# Mutating a minibinder against a hemerythrin-like protein

The target was a hemerythrin-like metal-binding protein from Desulfovibrionaceae.

Target sequence: MEGKQTLWKQKYLLEIDEIDEQHKGFFDLCMKQALLCDRARKGEAISVRNIIKAIFALRNYAFYHFHTEEGLIVKYRYPGVYGHLRKHDLFLQKLMEFSEELEGYIAHQDTEASESFLDLADRISAYATTWWGEHIVEVDKQYAQHIRSCKGRPSGGECS

Starting binder sequence: NVDKRFIEKYIKDYPPGSPEYRPLLARAFLNKYGDEESYIEAWEEIRKMSDEELEELVKKLFQ

A model of the two together, with the target as the first chain:
């Protein structure tokens, strides 16, 4: 993986094991979708269904991960929790817009992936990859800092 | 905020017991709160609920 395209970067590490593992898992899903599209462009017979399943896996994982993360930052009384939630909502809103664009292709999901569908699928994985990378570095690190400061205190602080 | 009607659509795709089910229910319920204190309080409340209890609460919101 390191000698080829890898979407995970060391700078994304928050040192919160469950969150770091979920972030790595999300980038793995982004890579899986991108690789399916690349195989289809190289002439492999990849159905619309196979790529749709990969796209839905990204969406599903986002709901799962955001729930884990939001619960954690509430538990540790992170002061930026509501602002963090709003950023997650913006990502989910964009995925819903993409889902609307996919509806016509879903009706014909047993056909081979067309160039127009592959273009849409690539836009989705690129958007997800960029958004998550920037969100982790610019936003998630702030709550990670807060949680680390909580764990360094004697019990009984404002933290959970 | 994510429209709870979009969340309602996606809940139908995930049976109880799937890892996405509770997160979708929680998102639908939490989406009605518009400030930090209400959101935190609601989160702490739903944290104590079973999936079945949360489902009942969310069904009332979709009525």
């Amino acid at each position: 993986m390191e000698g080829k395209q890898t979407l995970w970067k060391q700078k994304y590490l928050l040192e919160i094991d469950e969150i770091d593992e979920q972030h790595k898992g999300f980038f793995d899903l982004c890579m899986k979708q991108a690789l399916l599209c690349d195989r289809a462009r190289k002439g492999e017979a990849i159905s619309v269904r196979n790529i749709i399943k990969a796209i839905f896996a990204l969406r599903n994982y986002a709901f799962y991960h955001f729930h884990t993360e939001e619960g954690l930052i509430v538990k540790y009384r992170y002061p930026g929790v509501y602002g963090h939630l709003r950023k997650h909502d913006l990502f989910l809103q964009k995925l819903m817009e993409f889902s609307e664009e996919l509806e016509g292709y879903i009706a014909h999901q047993d056909t081979e992936a067309s160039e127009s569908f592959l273009d849409l699928a690539d836009r989705i994985s690129a958007y997800a990859t960029t958004w998550w990378g920037e969100h982790i570095v610019e936003v998630d690190k702030q709550y990670a800092q807060h949680i680390r400061s909580c764990k360094g205190r004697p019990s009984g602080g404002e933290c959970s | 905020n994510v429209d709870k009607r979009f969340i309602e659509k996606y809940i139908k795709d995930y049976p109880p017991g799937s890892p996405e089910y509770r997160p979708l229910l929680a998102r639908a319920f939490l989406n009605k709160y518009g400030d930090e204190e209400s959101y935190i309080e609601a989160w702490e409340e739903i944290r104590k609920m079973s999936d079945e209890e949360l489902e009942e609460l969310v069904k009332k919101l979709f009525q």

All structures and outcomes came from computing and comparing predicted complexes, not from measurement.

## 1. Arg27Phe

With Arg27Phe, binding was predicted to be far poorer than with the starting sequence. Arg27, in the binder's second helix, had rested against target Phe63 and formed salt bridges with target Glu70 and Asp89. The variant could not be placed reliably on the target, so its contacts were unknown. A phenyl ring offers carboxylates neither a positive charge nor a hydrogen bond, which suggested that this acidic site needed a polar partner.

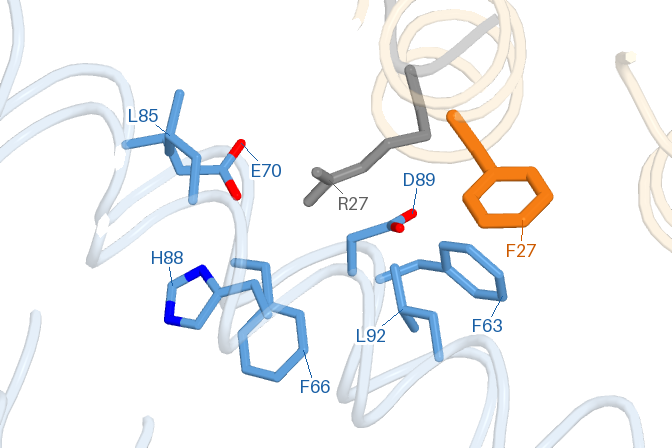
Arg27Phe, with the old side chain in gray, the new one in orange, and target Phe63, Glu70, Asp89 and their neighbors in blue. Throughout, dashed lines are the polar contacts of just the one model drawn; a bond that most other predictions lack is treated as absent in the text.

## 2. Pro23Phe

The modelled interaction of the Pro23Phe variant gained greatly in strength over the starting sequence. Pro23, also in the second helix, had lain against target Phe63, Tyr64 and His67. Phenylalanine gave up Tyr64 but reached target Phe66, Glu70 and Leu92, probably filling a largely hydrophobic patch that proline was too small to cover.

Among other shifts, binder Asp13 gained a salt bridge with target Arg59, while the backbone of binder Gly34 lost its hydrogen bond to target Tyr82. This variant became the parent sequence.

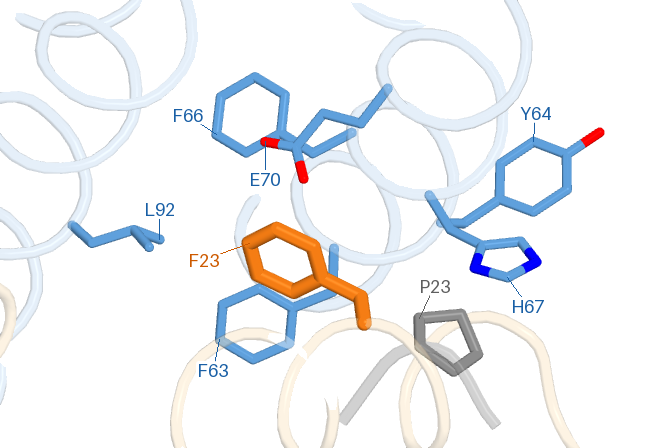
Pro23Phe among target Phe63, Tyr64, Phe66, His67, Glu70 and Leu92.

## 3. Lys9Asp and Glu20Phe

Computationally, the binder carrying Lys9Asp and Glu20Phe bound far less favorably than the parent sequence. In the first helix, Lys9 had formed a salt bridge with target Glu103, whereas Asp9 sat near the like charge of target Glu100. In the second helix, Phe20 kept the glutamate's contacts with target Phe63 and Tyr64 and added Asn60.

Binder Tyr10 also moved its hydrogen bond from target Ser99 to the backbone of target Leu92. Charge repulsion, removal of the glutamate, or both could have been responsible, and neither mutation was kept.

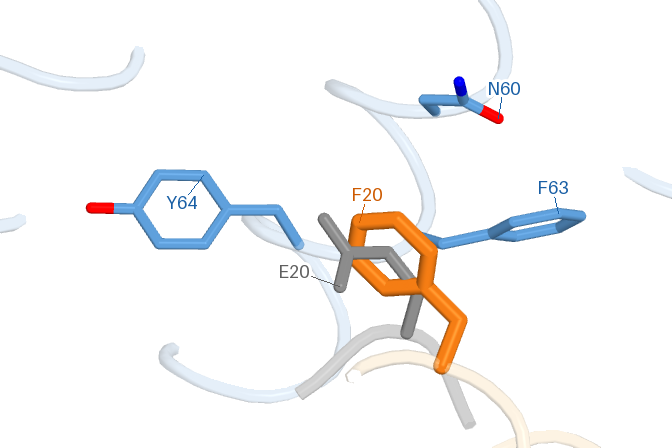
Glu20Phe beside target Asn60, Phe63 and Tyr64.

## 4. Ile40Tyr

Ile40Tyr yielded a binder predicted to be about equivalent to the parent sequence. Ile40, in the third helix, had touched target Val74. Tyrosine kept that contact, extended to target Arg77 and Val81, and hydrogen-bonded to the backbone of target Tyr78. The broader footprint brought no clear benefit, a reminder that added contacts need not improve a design, and isoleucine stayed.

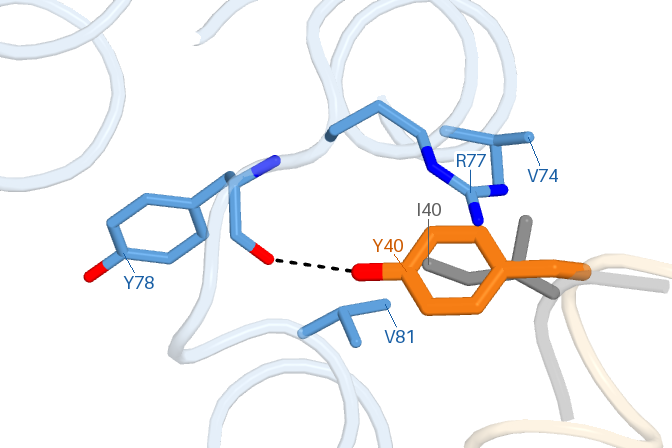
Ile40Tyr with target Val74, Arg77, Tyr78 and Val81.

## 5. Tyr14Phe

With Tyr14Phe, binding was expected to be comparable to that of the parent sequence. Tyr14, in the loop after the first helix, had hydrogen-bonded to target Arg59 and Asn60 while its ring lay against Asn60 and Phe63. Removing the hydroxyl erased those bonds but preserved the ring's contacts. The bonds therefore seemed dispensable, perhaps because water could satisfy the same groups. The mutation was not carried forward.

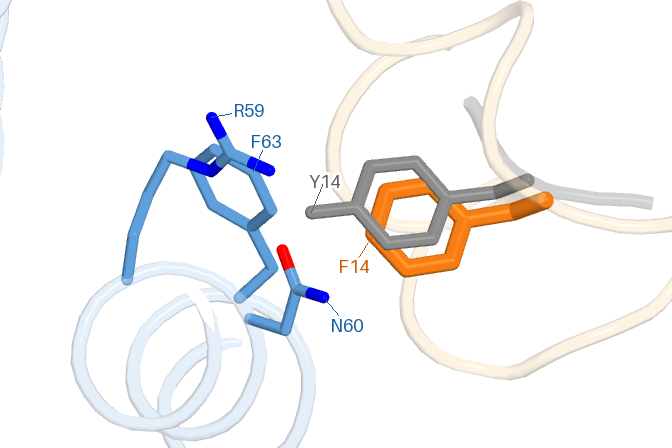
Tyr14Phe next to target Arg59, Asn60 and Phe63.

## 6. Phe23His

The predicted interaction of the Phe23His variant lost much strength against the parent sequence. Histidine still met target Phe63, Phe66 and His67, and it hydrogen-bonded to target Glu70, but it no longer reached Leu92. Binder Arg27 also lost contact with target Leu85. The likely lesson was that a smaller, polar ring suited this hydrophobic patch poorly, even with a hydrogen bond in return. Phe23 remained.

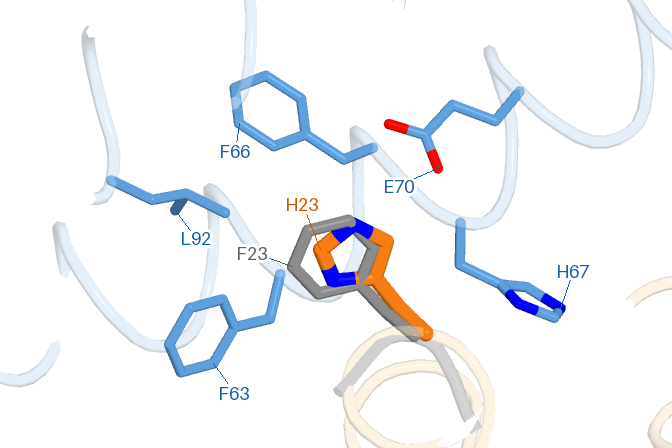
Phe23His among target Phe63, Phe66, His67, Glu70 and Leu92.

## 7. Asp35Asn

Computationally, the binder carrying Asp35Asn bound comparably to the parent sequence. Both side chains, in the loop before the third helix, only grazed target Tyr82, so the charge apparently mattered little. New contacts elsewhere, from binder Tyr39 to target Tyr82 and from binder Ile40 to target Arg77, made no evident difference. The parent sequence was unchanged.

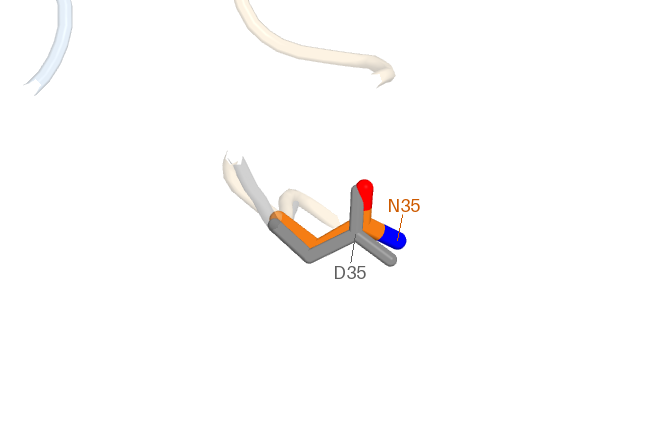
Asp35Asn, with no target residue near enough to be drawn.

## 8. Lys9Ile

Lys9Ile yielded a binder whose predicted affinity roughly matched the parent sequence, and it was not adopted. The salt bridge with target Glu103 disappeared, and isoleucine found no lasting contact in its place. That bridge thus appeared to contribute little, as is common for exposed ion pairs, and its loss alone was unlikely to explain variant 3.

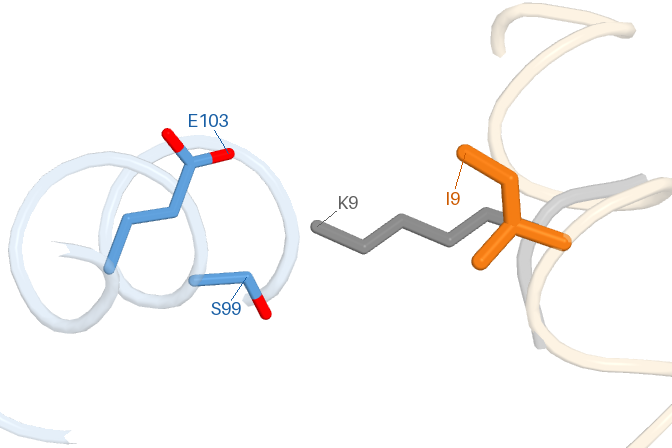
Lys9Ile near target Ser99 and Glu103.

## 9. Val2Ile

With Val2Ile, binding was predicted to stay about the same. Val2, in the binder's N-terminal loop, had leaned on target Asp89 and Leu92, and isoleucine did likewise. The extra methylene found no new partner, while farther away binder Arg22 lost contact with target His67. Valine was retained.

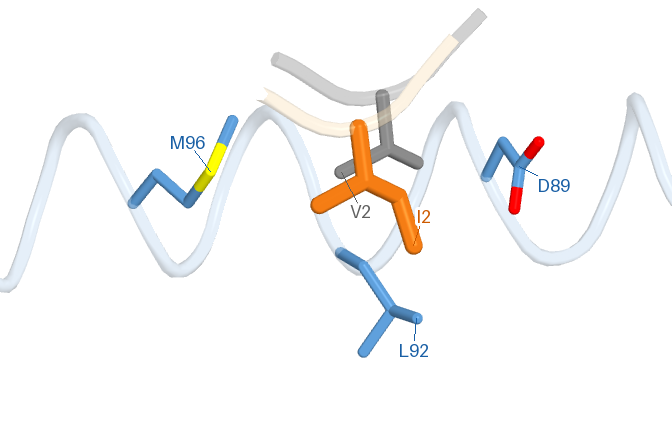
Val2Ile with target Asp89, Leu92 and Met96.

## 10. Val2Tyr

The modelled interaction of the Val2Tyr variant lost strength against the parent sequence. Tyrosine still touched target Asp89 and Leu92, so its own contacts did not explain the decline. Elsewhere, binder Asp3, Phe23 and Ile40 parted from target Met96, Glu70 and Val74, respectively. Accommodating the bulky ring may have disturbed the wider fit, and the mutation was dropped.

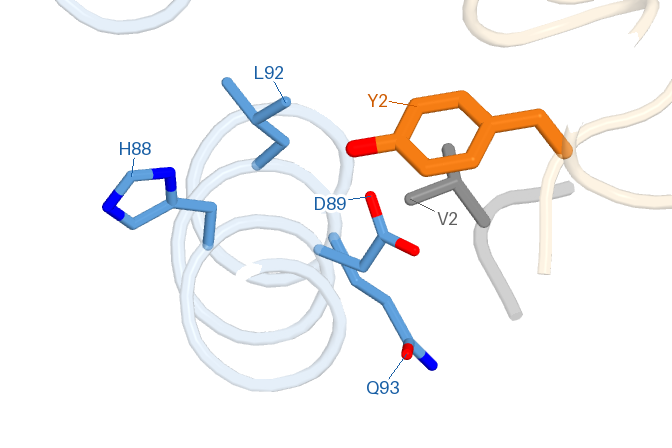
Val2Tyr beside target His88, Asp89, Leu92 and Gln93.

## 11. Arg27His

Computationally, the binder carrying Arg27His bound about as well as the parent sequence. Histidine replaced the salt bridges to target Glu70 and Asp89 with hydrogen bonds, kept contact with target Leu85, and added His88 and Leu92. Read alongside Arg27Phe, this suggested that the acidic pair needed hydrogen bonding more than it needed arginine itself. With nothing clearly gained, Arg27 stayed.

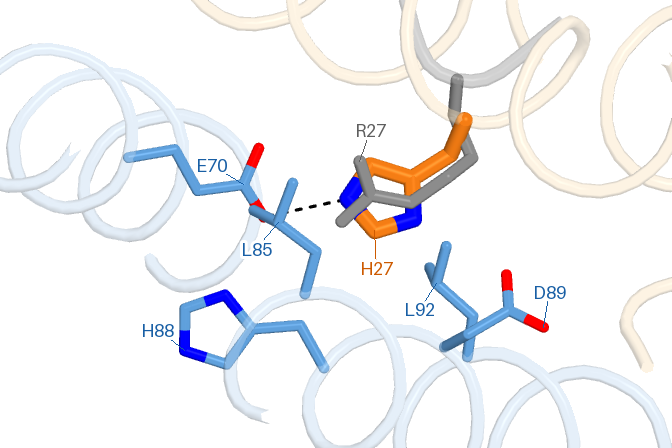
Arg27His among target Glu70, Leu85, His88, Asp89 and Leu92.

## 12. Tyr10Phe and Leu24Phe

Tyr10Phe and Leu24Phe, applied together, yielded a binder predicted to be far looser than the parent sequence. In the first helix, Phe10 remained against target Arg59 and Ser99 and added Met96, but lacked tyrosine's hydrogen bond to Ser99. In the second helix, Phe24 touched target Phe63, as leucine had.

Binder Asp3, Phe6 and Pro19 lost their respective contacts with target Met96, Phe63 and His67. Crowding around Phe63 was one possible cause, but the mutations' effects could not be separated. Both were discarded.

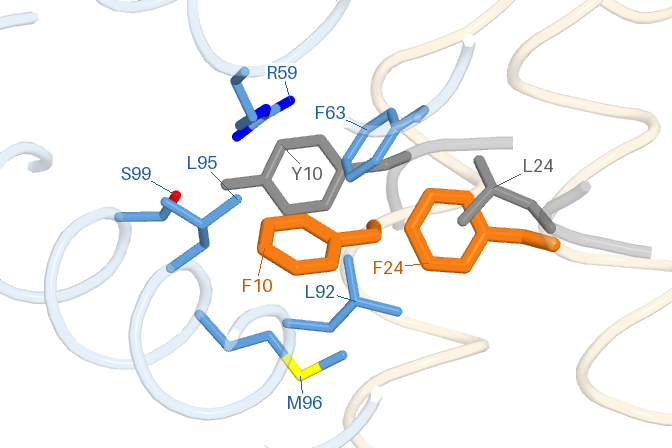
Tyr10Phe and Leu24Phe with target Arg59, Phe63, Met96, Ser99 and nearby leucines.

## 13. Val2Asn

With Val2Asn, predicted binding was comparable to that of the parent sequence. Asparagine left target Asp89 and Leu92 and merely brushed Gln93, and the binder shifted on the target. Binder Asp3 and Arg5 formed salt bridges with target Arg86 and Glu100, respectively, perhaps offsetting losses such as the contact between binder Phe6 and target Phe63. The N-terminus seemed able to adopt alternative arrangements, and valine was kept.

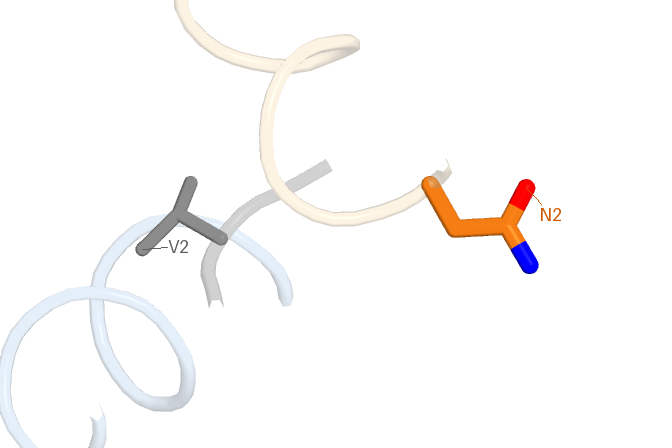
Val2Asn, with the old binder laid onto the new pose and no target residue close enough to be drawn.

## 14. Glu20Leu

The predicted interaction of the Glu20Leu variant was far weaker than that of the parent sequence. Glu20 had lain against target Phe63 and Tyr64, and with leucine no trustworthy arrangement of the complex emerged. The glutamate had made no salt bridge with the target, so its contacts did not explain so large an effect.

Glu20Phe had also been part of a much poorer variant, hinting that hydrophobic side chains were unsuitable here despite the aromatic neighbors. Glu20 stayed.

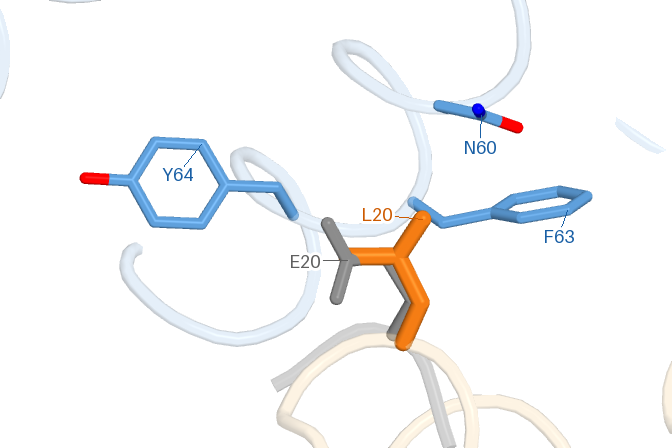
Glu20Leu near target Asn60, Phe63 and Tyr64.

## 15. Trp43Leu

Computationally, the binder carrying Trp43Leu bound more favorably than the parent sequence. Trp43, in the third helix, had covered target His67, Glu70, Gly71 and Val74 and hydrogen-bonded to Glu70. Leucine settled against target Val74 and Leu85, while binder Tyr39 gained contact with target Tyr82 and binder Arg47 with target Val74. The smaller aliphatic side chain may have let the helix seat more comfortably. This variant became the parent sequence.

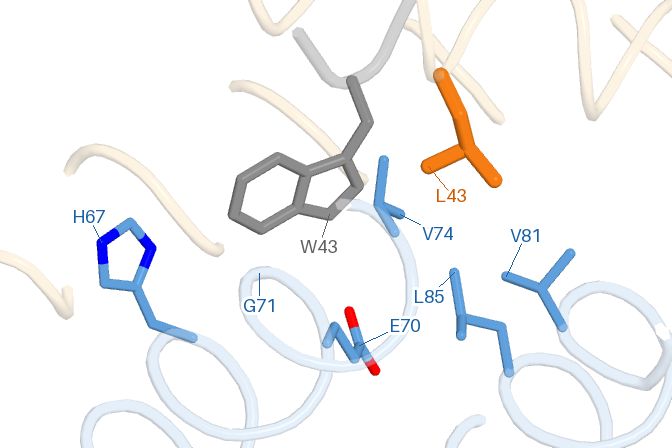
Trp43Leu with target His67, Glu70, Gly71, Val74, Val81 and Leu85.

## 16. Glu36Phe

Glu36Phe yielded a binder predicted to be looser than the new parent sequence. Glu36, in the loop before the third helix, had rested on target Tyr82. Phenylalanine touched both Tyr82 and Val81, but binder Tyr39 lost target Tyr82 and binder Leu43 lost target Val74. The new ring may have competed with the helix for the same surface, and it was not kept.

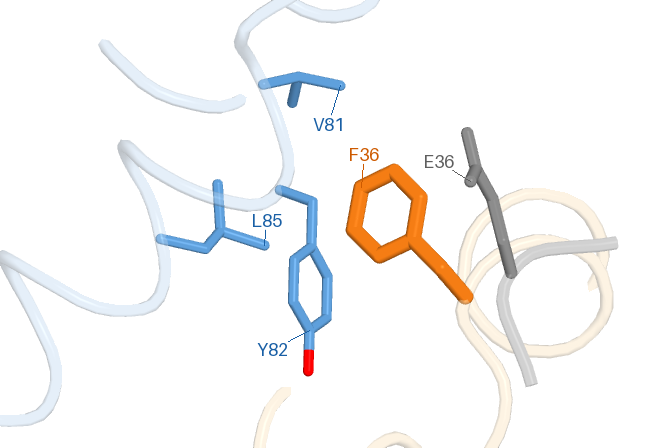
Glu36Phe beside target Val81, Tyr82 and Leu85, with the old binder laid onto the new pose.

## 17. Tyr10Asn and Asp35Asn

With Tyr10Asn and Asp35Asn, binding was predicted to be better than with the parent sequence. Tyr10 had touched target Arg59 and hydrogen-bonded to Ser99, whereas Asn10 hydrogen-bonded to Arg59 and touched Phe63. Asn35 made no persistent contact with the target. Among other rearrangements, binder Phe23, Tyr39 and Ile40 picked up target Glu70, Val81 and Ile73, respectively, while binder Leu43 left target Leu85.

Asp35Asn alone had been neutral, which pointed toward position 10, although that comparison used an earlier parent sequence and could not settle the credit. Both mutations were carried forward.

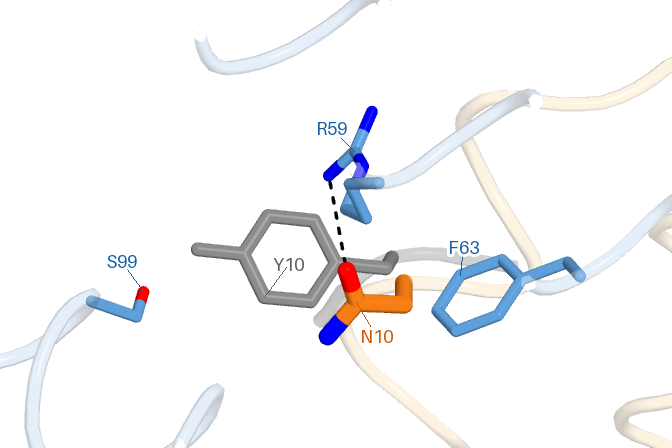
Tyr10Asn with target Arg59, Phe63 and Ser99.

## 18. Glu36Asp and Ile40Val

The modelled interaction of the variant with Glu36Asp and Ile40Val lost strength against the parent sequence. Each mutation shortened a side chain. Asp36 stayed on target Tyr82 and added a hydrogen bond to it. Ile40 had nestled among target Ile73, Val74, Arg77 and Val81, but valine scarcely reached that patch, and binder Glu41 lost its salt bridge with target Arg77. Looser packing along the third helix was a plausible cause, though neither mutation was tested alone. Both were dropped.

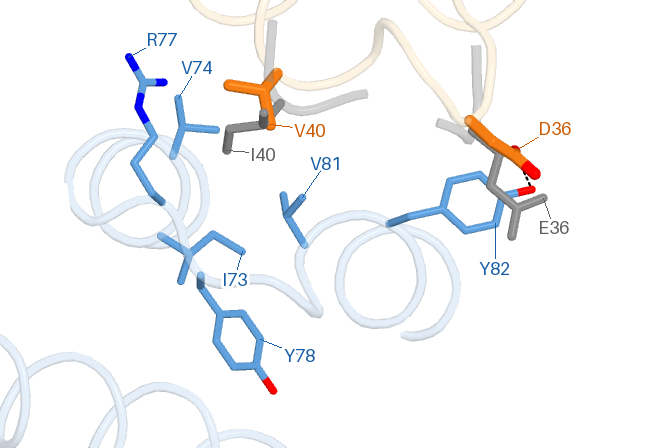
Glu36Asp and Ile40Val with target Ile73, Val74, Arg77, Tyr78, Val81 and Tyr82.

## The final design and what the predictions favored

The best design was variant 17, which carried Tyr10Asn, Pro23Phe, Asp35Asn and Trp43Leu. It was predicted to bind far better than the starting sequence, and its interface was modelled with confidence.

Final binder sequence: NVDKRFIEKNIKDYPPGSPEYRFLLARAFLNKYGNEESYIEALEEIRKMSDEELEELVKKLFQ

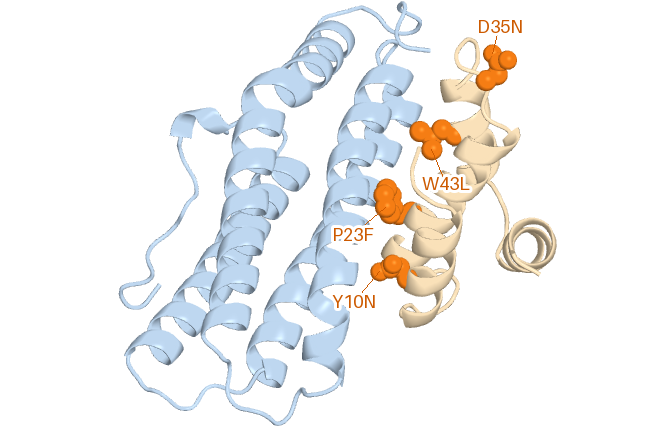
The whole final complex, with the target in pale blue, the binder in pale orange and the side chains that differ from the start as orange spheres.

The predictions placed the heart of the interface on the binder's second helix. They favored phenylalanine at position 23, against target Phe63, Phe66 and Leu92, and a hydrogen-bond donor, arginine or histidine, at position 27, facing target Glu70 and Asp89. They also favored keeping Glu20, for reasons the contacts left unclear.

On the third helix, they preferred leucine to tryptophan at position 43 and accepted isoleucine or tyrosine at position 40, both long enough to reach the patch around target Val74 and Val81. Asparagine at binder position 10, paired with target Arg59, was probably helpful. The Lys9 salt bridge, the Tyr14 hydroxyl and the Asp35 charge each appeared optional for the binder.

The predictions disfavored proline or histidine at binder position 23, phenylalanine at 27 or 36, leucine at 20 and tyrosine at 2, along with the pairs Lys9Asp with Glu20Phe, Tyr10Phe with Leu24Phe, and Glu36Asp with Ile40Val. Overall, they favored a hydrophobic ring on the target's aromatic patch and a polar partner for its acidic pair, with no reward for the aromatic bulk added elsewhere.